Q: A phenylalanine on a helix marks this site on a SLOG family protein from Arthrobacter. Here are the target and a nanobody designed against it, each numbered sequentially along its chain.

Target: MTAETQTQISAPVQIPAPKQHRVLVTGSREWADFDLVDQALDAALALLQVPITMQDTVTLCHGAARGLDSLAAAVAGGRGWKVEEHPARWNEHSADCPAWHLTPIVQSTCKMAGHRRNHEMIALGADVVIAFPTGEENSGLSKGTWGCARAAMEAQLPTLVLWKNNFWPWSQSARQLVIDERARTLKDPADHNAAPAPVGTLLPIPF

Starting nanobody: DVQLQASGGGSVQAGGSLRLSCVASQNVSSFKDPGWYRQVPGSQRERVALIYKDDAFYAGSVEGRFTISRDNAKNSIYLQMNNLKPEDSAVYYCRARKGRAYWGQGTQVTVSS

Structure prediction before any mutation:
């Protein structure tokens, strides 16, 4: 029998240290709603099956911006979560930056810095990503938030998105349901076609 | 280890103002998220306002009427409450976190119509 060397890594004996979890958030620099942040963190705990008494096993990862990042850091920290900041390096350019990123006075900042920071956070991994958009995908609102959510989905990270005051698993099929429902609800009320099919709960978050 | 002393509550008529104060036994600049909370009997304690780094955040029900601030020289955290409404009546608590959370004793705010 060819032995596979597990190299001193202990087998999962359930007395060892509790499993650690990473929760990544992304949202508007203008975000101020405490209650939706609390709801999001509770949804993450439920999805990860972390009991409320074990919240010190969870790390909140955020981009250190104003608004959602700061508020989530305060709320999570107050719950006993670990907090990990990833500030963008606004005054640094990569070798791949186009020349127009190097602007004089206001031009010392790189507009791609936030994008790079978001991809770095995603590359570090997360057990759940939670996005807080303030507008519809492709509406021109919340572009950074939607960009981060799409990158998380492409990286196959579990992603929750705020929609209609709830946090929903965000997959290609869920996006299509939201797109179709929005198209139906935007139709003129004078449209006398049959009522839209009942939209039950979008796929429930598995708990 | 950390002690917080809240004061400034009282009774006012609707539309009035009050200023709550919370004096800390340690330097307030060392706290992570100083804030004010309130509780009506039979309900859970709710966040009213907090400071995180340089930013202040408020519950929607008090936005534009309440202002949180701190004065590091006086080791104090304040809540200026303007245009008070009867639904603002509650026991108000200050809270600060340094490793763990510390709570002040409550100060009653009563707003009569």
């Amino acid at each position: 029998m060819t032995a596979e060397t597990q190299t001193q890594i202990s087998a999962p004996v359930q007395i060892p240290a509790p499993k650690q979890h990473r929760v990544l958030v992304t949202g508007s620099r203008e975000w101020a709603d405490f209650d939706l942040v609390d709801q999001a963190l509770d949804a993450a705990l439920a999805l990860l099956q972390v009991p409320i008494t074990m919240q010190d096993t969870v790390t909140l990862c955020h981009g250190a911006a104003r608004g959602l990042d700061s508020l989530a850091a305060a709320v999570a920290g107050g719950r006993g979560w670990k907090v990990e900041e990833h500030p963008a390096r606004w005054n640094e350019h990569s070798a791949d930056c186009p020349a127009w990123h190097l602007t004089p006075i206001v031009q010392s900042t790189c507009k791609m810095a936030g994008h790079r920071r978001n991809h770095e956070m995603i590359a570090l991994g997360a057990d759940v990503v939670i996005a807080f958009p303030t507008g519809e995908e492709n509406s021109g609102l919340s572009k950074g938030t939607w960009g981060c959510a799409r990158a998380a989905m492409e990286a196959q990270l579990p992603t929750l998105v705020l929609w209609k005051n709830n946090f929903w698993p965000w997959s290609q099929s869920a996006r299509q349901l939201v797109i179709d429902e929005r198209a139906r609800t935007l139709k003129d009320p004078a449209d006398h076609n049959a009522a839209p099919a009942p939209v039950g709960t979008l796929l429930p978050i598995p708990f | 280890d950390v002690q917080l002393q809240a004061s400034g509550g009282g009774s006012v008529q609707a539309g009035g103002s009050l200023r709550l104060s919370c004096v800390a036994s340690q330097n307030v600049s060392s706290f992570k998220d100083p804030g004010w909370y309130r509780q009506v009997p039979g309900s859970q304690r709710e966040r009213v306002a907090l400071i995180y780094k340089d930013d202040a955040f408020y519950a929607g029900s008090v936005e534009g009427r309440f202002t949180i601030s701190r004065d590091n020289a006086k080791n104090s955290i304040y809540l200026q409450m303007n245009n008070l409404k009867p639904e603002d009546s509650a026991v108000y608590y200050c809270r600060a976190r340094k490793g763990r959370a510390y709570w002040g004793q409550g100060t009653q705010v009563t707003v009569s119509s």

How do they meet?

A: Every structure here, and every gain, loss or tie, is computed rather than measured. That phenylalanine, target F34, lies against the binder's framework R47 and CDR2 residues L50 and F57. CDR2 also covers the target helix around A74, while CDR3 reaches its end at G77 and G78. Mutations are always the binder's, and the residues they contact are the target's. Each variant is made from the incumbent, the best design so far, and compared with it.

Q: Take L50->I/Y52->I/D55->N, all in CDR2. L50 rests on F34, Y52 covers S70, A73 and A74, and D55 grazes R66 and S70. Is predicted binding increased, decreased or unchanged?

A: Greatly decreased, with no reliable pose. Isoleucine branches near the backbone and may fit these surfaces poorly, but the three effects can't be separated.

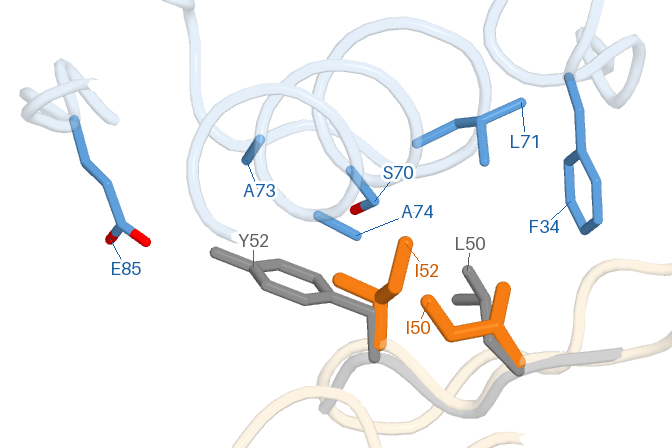
Y52->I and L50->I overlaid on the incumbent's pose near target F34, S70, A73 and A74, with old side chains gray, new ones orange and target residues blue. Dashes in these pictures mark polar contacts in a single prediction; the text counts only contacts that most of the models share.

Q: Does D55->N alone, at that light contact with R66 and S70, leave predicted affinity intact?

A: No, it drops, and the pose is uncertain. Asparagine keeps the size but removes the charge, so attraction to R66 probably matters.

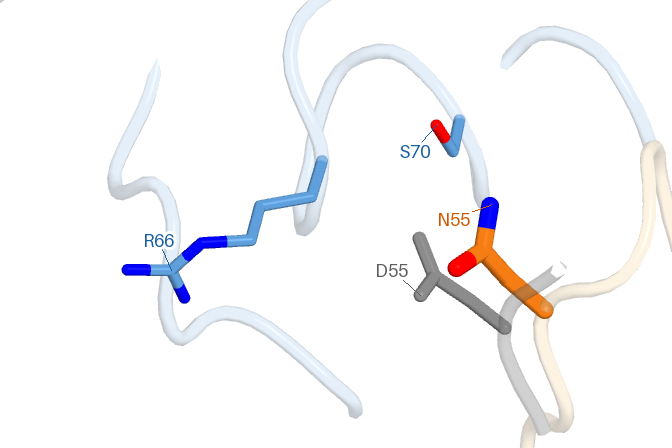
D55->N beside target R66 and S70.

Q: In CDR2, Y52 lies on the helix, K53 forms a salt bridge with E85, and Y58 brushes A32 and F34. Is Y52->N/K53->N/Y58->I a predicted improvement?

A: No, a large step backward, without a dependable pose. Losing the ring's packing, the charge pair or both could explain it.

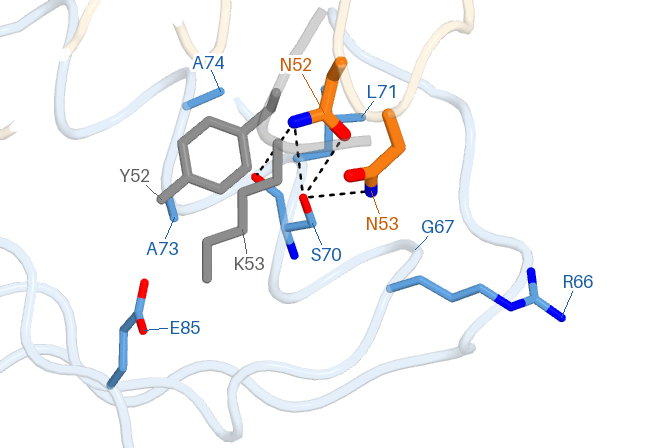
Y52->N and K53->N near target S70, A73, A74 and E85.

Q: How would you classify the computed effect of K53->S, which changes only the partner of E85?

A: Binding is sharply decreased, and the binder can't be placed with confidence. Serine is short and neutral, which suggests that lysine's charge and reach to this target strand are important.

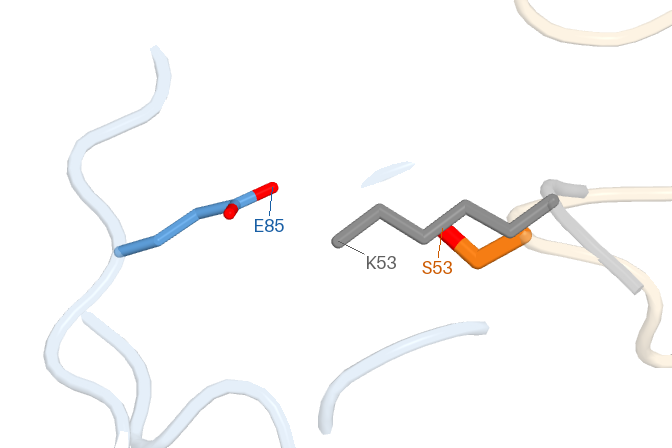
K53->S beside target E85.

Q: D55 and Y58 touch only lightly, while R95 in CDR3 hydrogen-bonds to the backbone of G78. Does expected affinity survive D55->N/Y58->S/R95->Y?

A: No, it falls steeply, leaving no clear pose. D55->N costs less alone, so the other mutations probably add harm, perhaps by removing arginine's bond to the helix end.

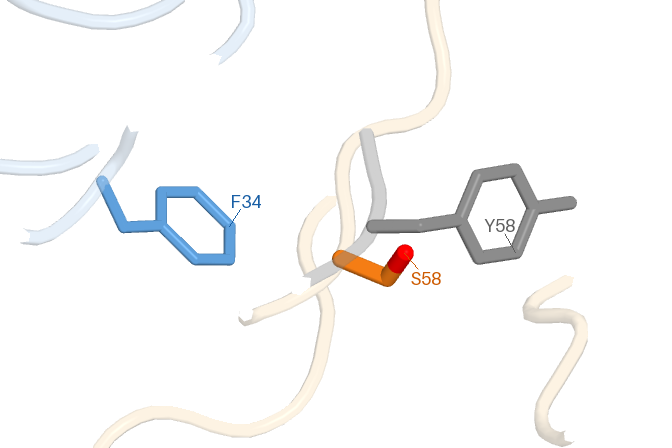
Y58->S near target F34.

Q: The binder's D33, in CDR1, skims A74 and G78, L50 sits on F34, and Y58 grazes it. Is D33->S/L50->T/Y58->V expected to beat the incumbent?

A: No, it's far behind, and its placement is unresolved. Small, polar threonine may be a poor substitute for leucine, though it isn't tested alone.

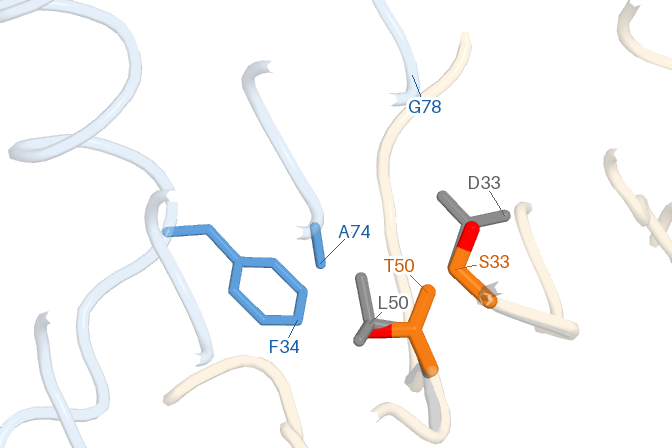
D33->S and L50->T overlaid on the incumbent's pose near target F34, A74 and G78.

Q: L50->G removes that side chain from against F34. Does modelled binding rise, fall or hold?

A: It falls a long way, with no convincing pose. Glycine likely leaves a hydrophobic gap and may loosen the binder's backbone.

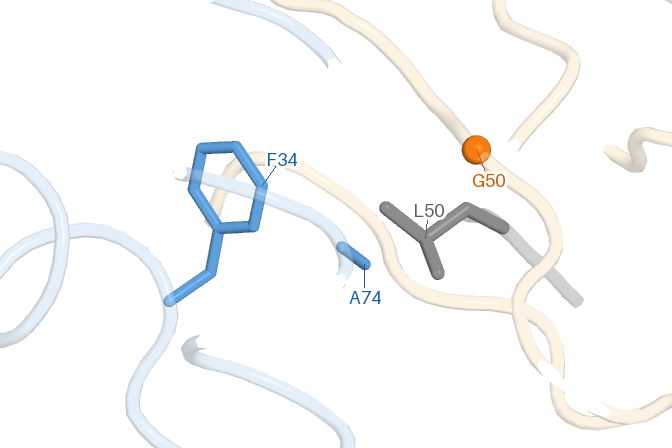
L50->G near target F34 and A74.

Q: K53 pairs with E85, F57 in CDR2 nestles against F34, S70 and L71, and Y58 hardly touches. Does K53->L/F57->M/Y58->R preserve predicted affinity?

A: No, it drops heavily, and no pose is trustworthy. Removing K53 is already costly alone, so this says little about the other two.

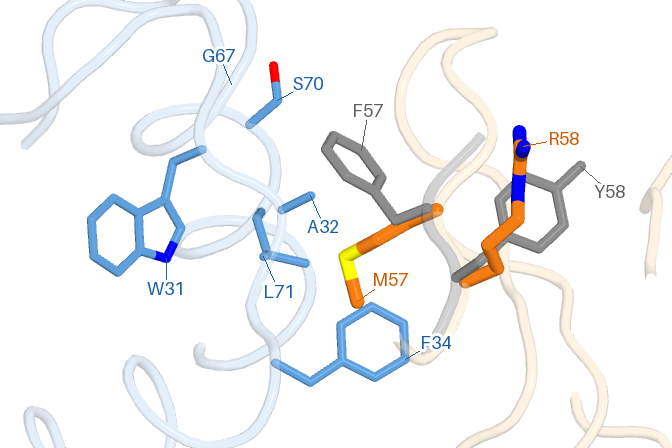
F57->M and Y58->R overlaid on the incumbent's pose near target A32, F34, S70 and L71.

Q: Y52 covers the helix, A59 in CDR2 just reaches F34, and R97 in CDR3 lies on G77 and hydrogen-bonds to its backbone. Is Y52->F/A59->S/R97->Q a computed improvement?

A: No, a big setback, with an uncertain pose. Phenylalanine keeps the ring, so the missing hydroxyl or either other mutation could be responsible.

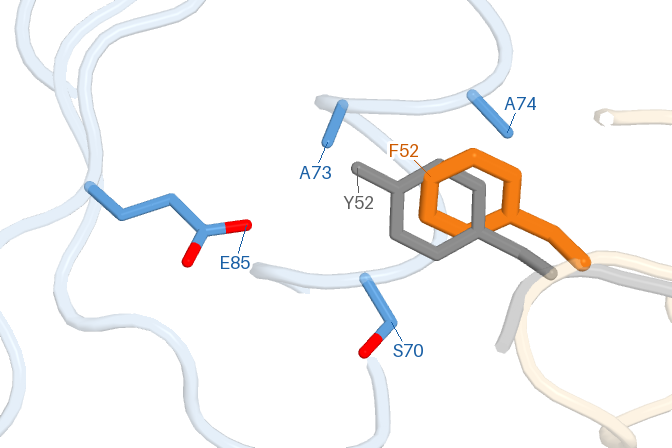
Y52->F near target S70, A73, A74 and E85.

Q: L50->Q puts an amide where leucine meets F34. How do you classify its predicted effect on binding?

A: Strongly decreased, with no settled pose. Together with the glycine result, this suggests the spot needs a side chain that is both space-filling and nonpolar.

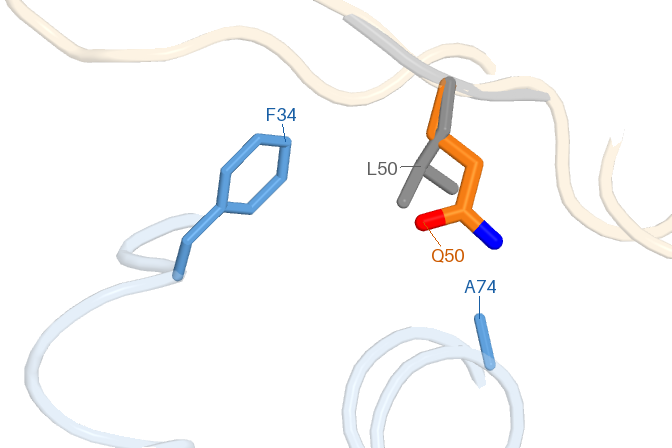
L50->Q overlaid on the incumbent's pose near target F34 and A74.

Q: Y58 has only glancing contact with A32 and F34. Does Y58->F leave modelled affinity intact?

A: Yes, it's about the same, so the incumbent stays. F58 brushes the target's A32, D33 and F34, and the hydroxyl seems dispensable at this edge. Binder D55 also gains a salt bridge with R66, with no clear net benefit.

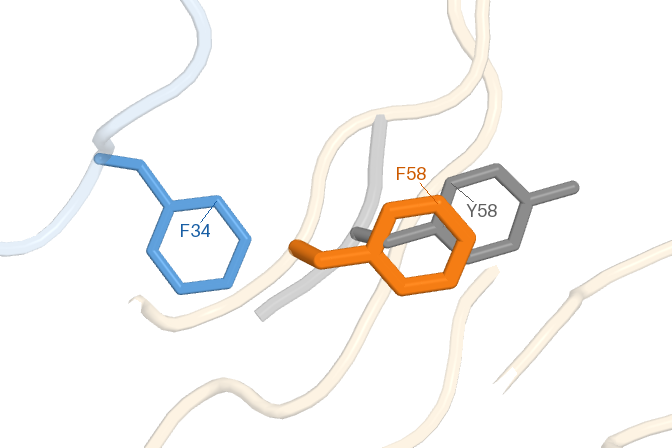
Y58->F near target F34.

Q: R97 packs and hydrogen-bonds at G77. Is R97->S predicted to improve on the incumbent?

A: No, it's a step backward, and the pose is doubtful. Serine probably gives up contact at the helix end with nothing to compensate.

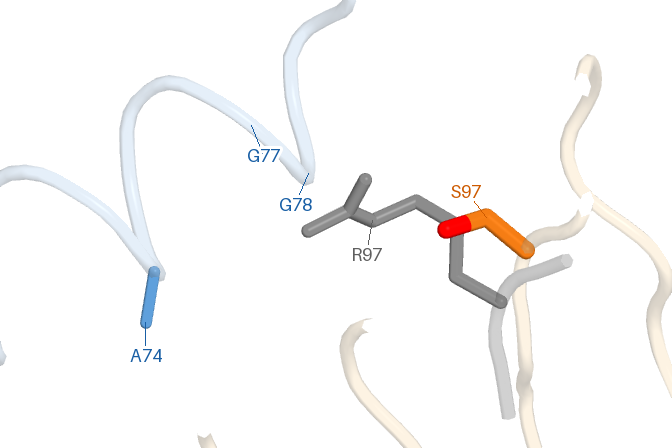
R97->S near target A74, G77 and G78.

Q: Y52->L replaces the ring lying on S70, A73 and A74. Is computed binding higher, lower or level?

A: Lower, without a reliable pose. These small residues offer a shallow surface that tyrosine likely covers better than leucine.

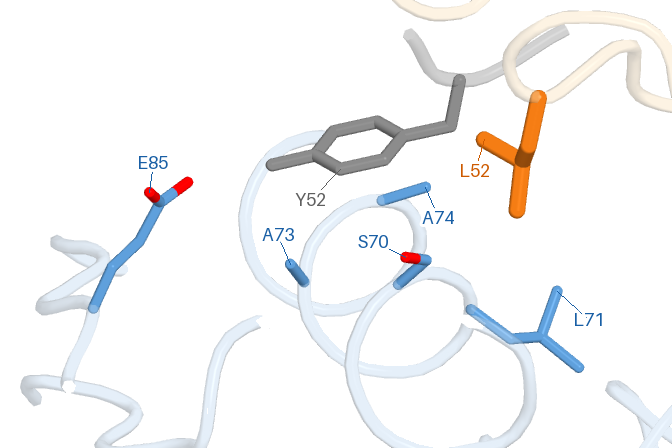
Y52->L near target S70, A73 and A74.

Q: D55 only grazes R66 and S70. Does D55->E leave predicted affinity intact?

A: It actually increases, and this variant becomes the incumbent. E55 packs against R66, forms a salt bridge with it, and hydrogen-bonds to S70 and the backbone of G67. The extra methylene apparently carries the charge far enough to engage this target loop fully.

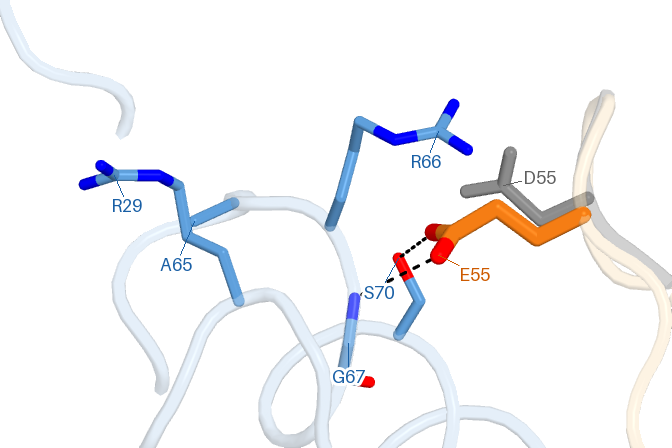
D55->E near target R66, G67 and S70.

Q: In this incumbent, L50 rests on A74, E55 engages R66, G67 and S70, and R95 bonds to G78. Is L50->I/E55->W/R95->T an expected improvement?

A: No, it's much worse, with no dependable placement. Tryptophan can't reproduce glutamate's charge pairing, though the other mutations may share the blame.

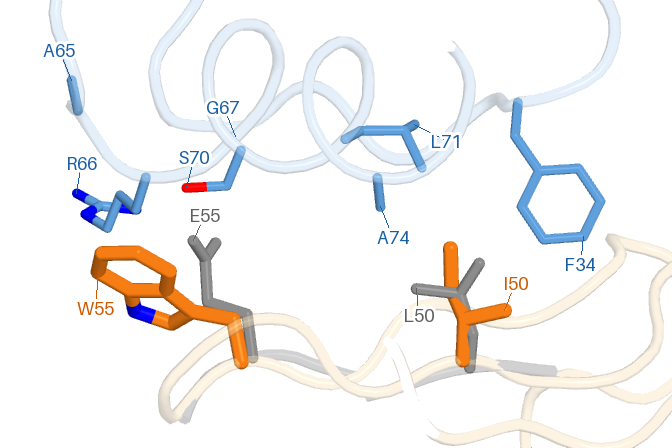
E55->W and L50->I near target R66, G67, S70 and A74.

Q: The binder's K32 and P34, in CDR1, make no lasting contact, and R97 now lies on G77 and G78. Classify the predicted effect of K32->W/P34->M/R97->T on binding.

A: Greatly increased, making a new incumbent. W32 packs on A73, A74, G77 and V83 and hydrogen-bonds to the backbone of A73 and A74. Binder M34 has no steady contact, T97 touches G78, and framework R47 moves off V75 and away from the like-charged R79. Tryptophan's broad ring plausibly drives the gain by covering small residues, but no variant isolates it.

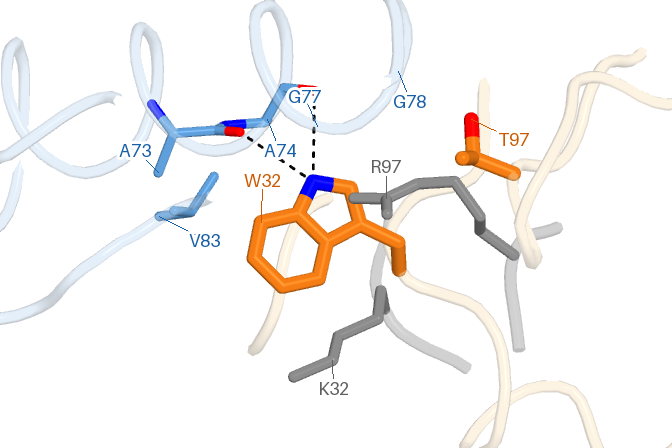
K32->W and R97->T near target A73, A74, G77, G78 and V83.

Q: Which design is best overall?

A: That one, carrying K32->W/P34->M/D55->E/R97->T. It is predicted to bind far better than the start, with a confidently modelled interface.

Final nanobody: DVQLQASGGGSVQAGGSLRLSCVASQNVSSFWDMGWYRQVPGSQRERVALIYKDEAFYAGSVEGRFTISRDNAKNSIYLQMNNLKPEDSAVYYCRATKGRAYWGQGTQVTVSS

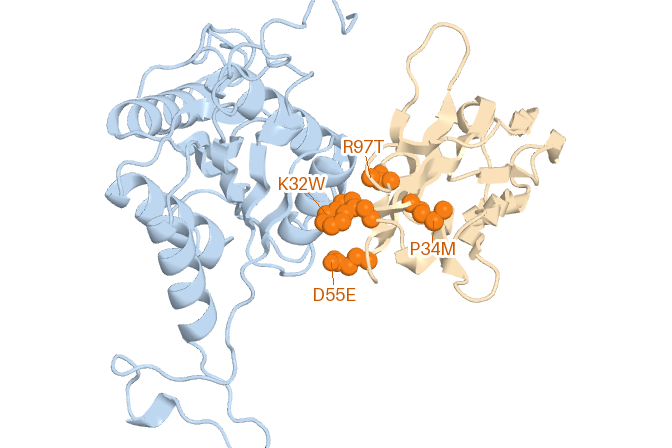
The final complex, with the target pale blue, the binder pale orange and side chains that differ from the start as orange spheres.

Q: What does this target want from a binder?

A: The predictions favor broad rings and nonpolar packing on the helix: binder Y52 over S70, A73 and A74, L50 against A74 and, judging from a combined variant, W32 reaching V83. Around these they favor long, complementary charges, with binder K53 at target E85 and E55 at R66.

Binder F57 against F34 and L71, R47 against F34 and paired with D38, and R95 at G78 complete the modelled interface, though none is tested alone. Position 58 tolerates phenylalanine, and 97 accepts threonine alongside the CDR1 mutations.

The predictions argue against glycine or a polar residue at 50, leucine in place of the ring at 52, and giving up the charge at 53 or 55.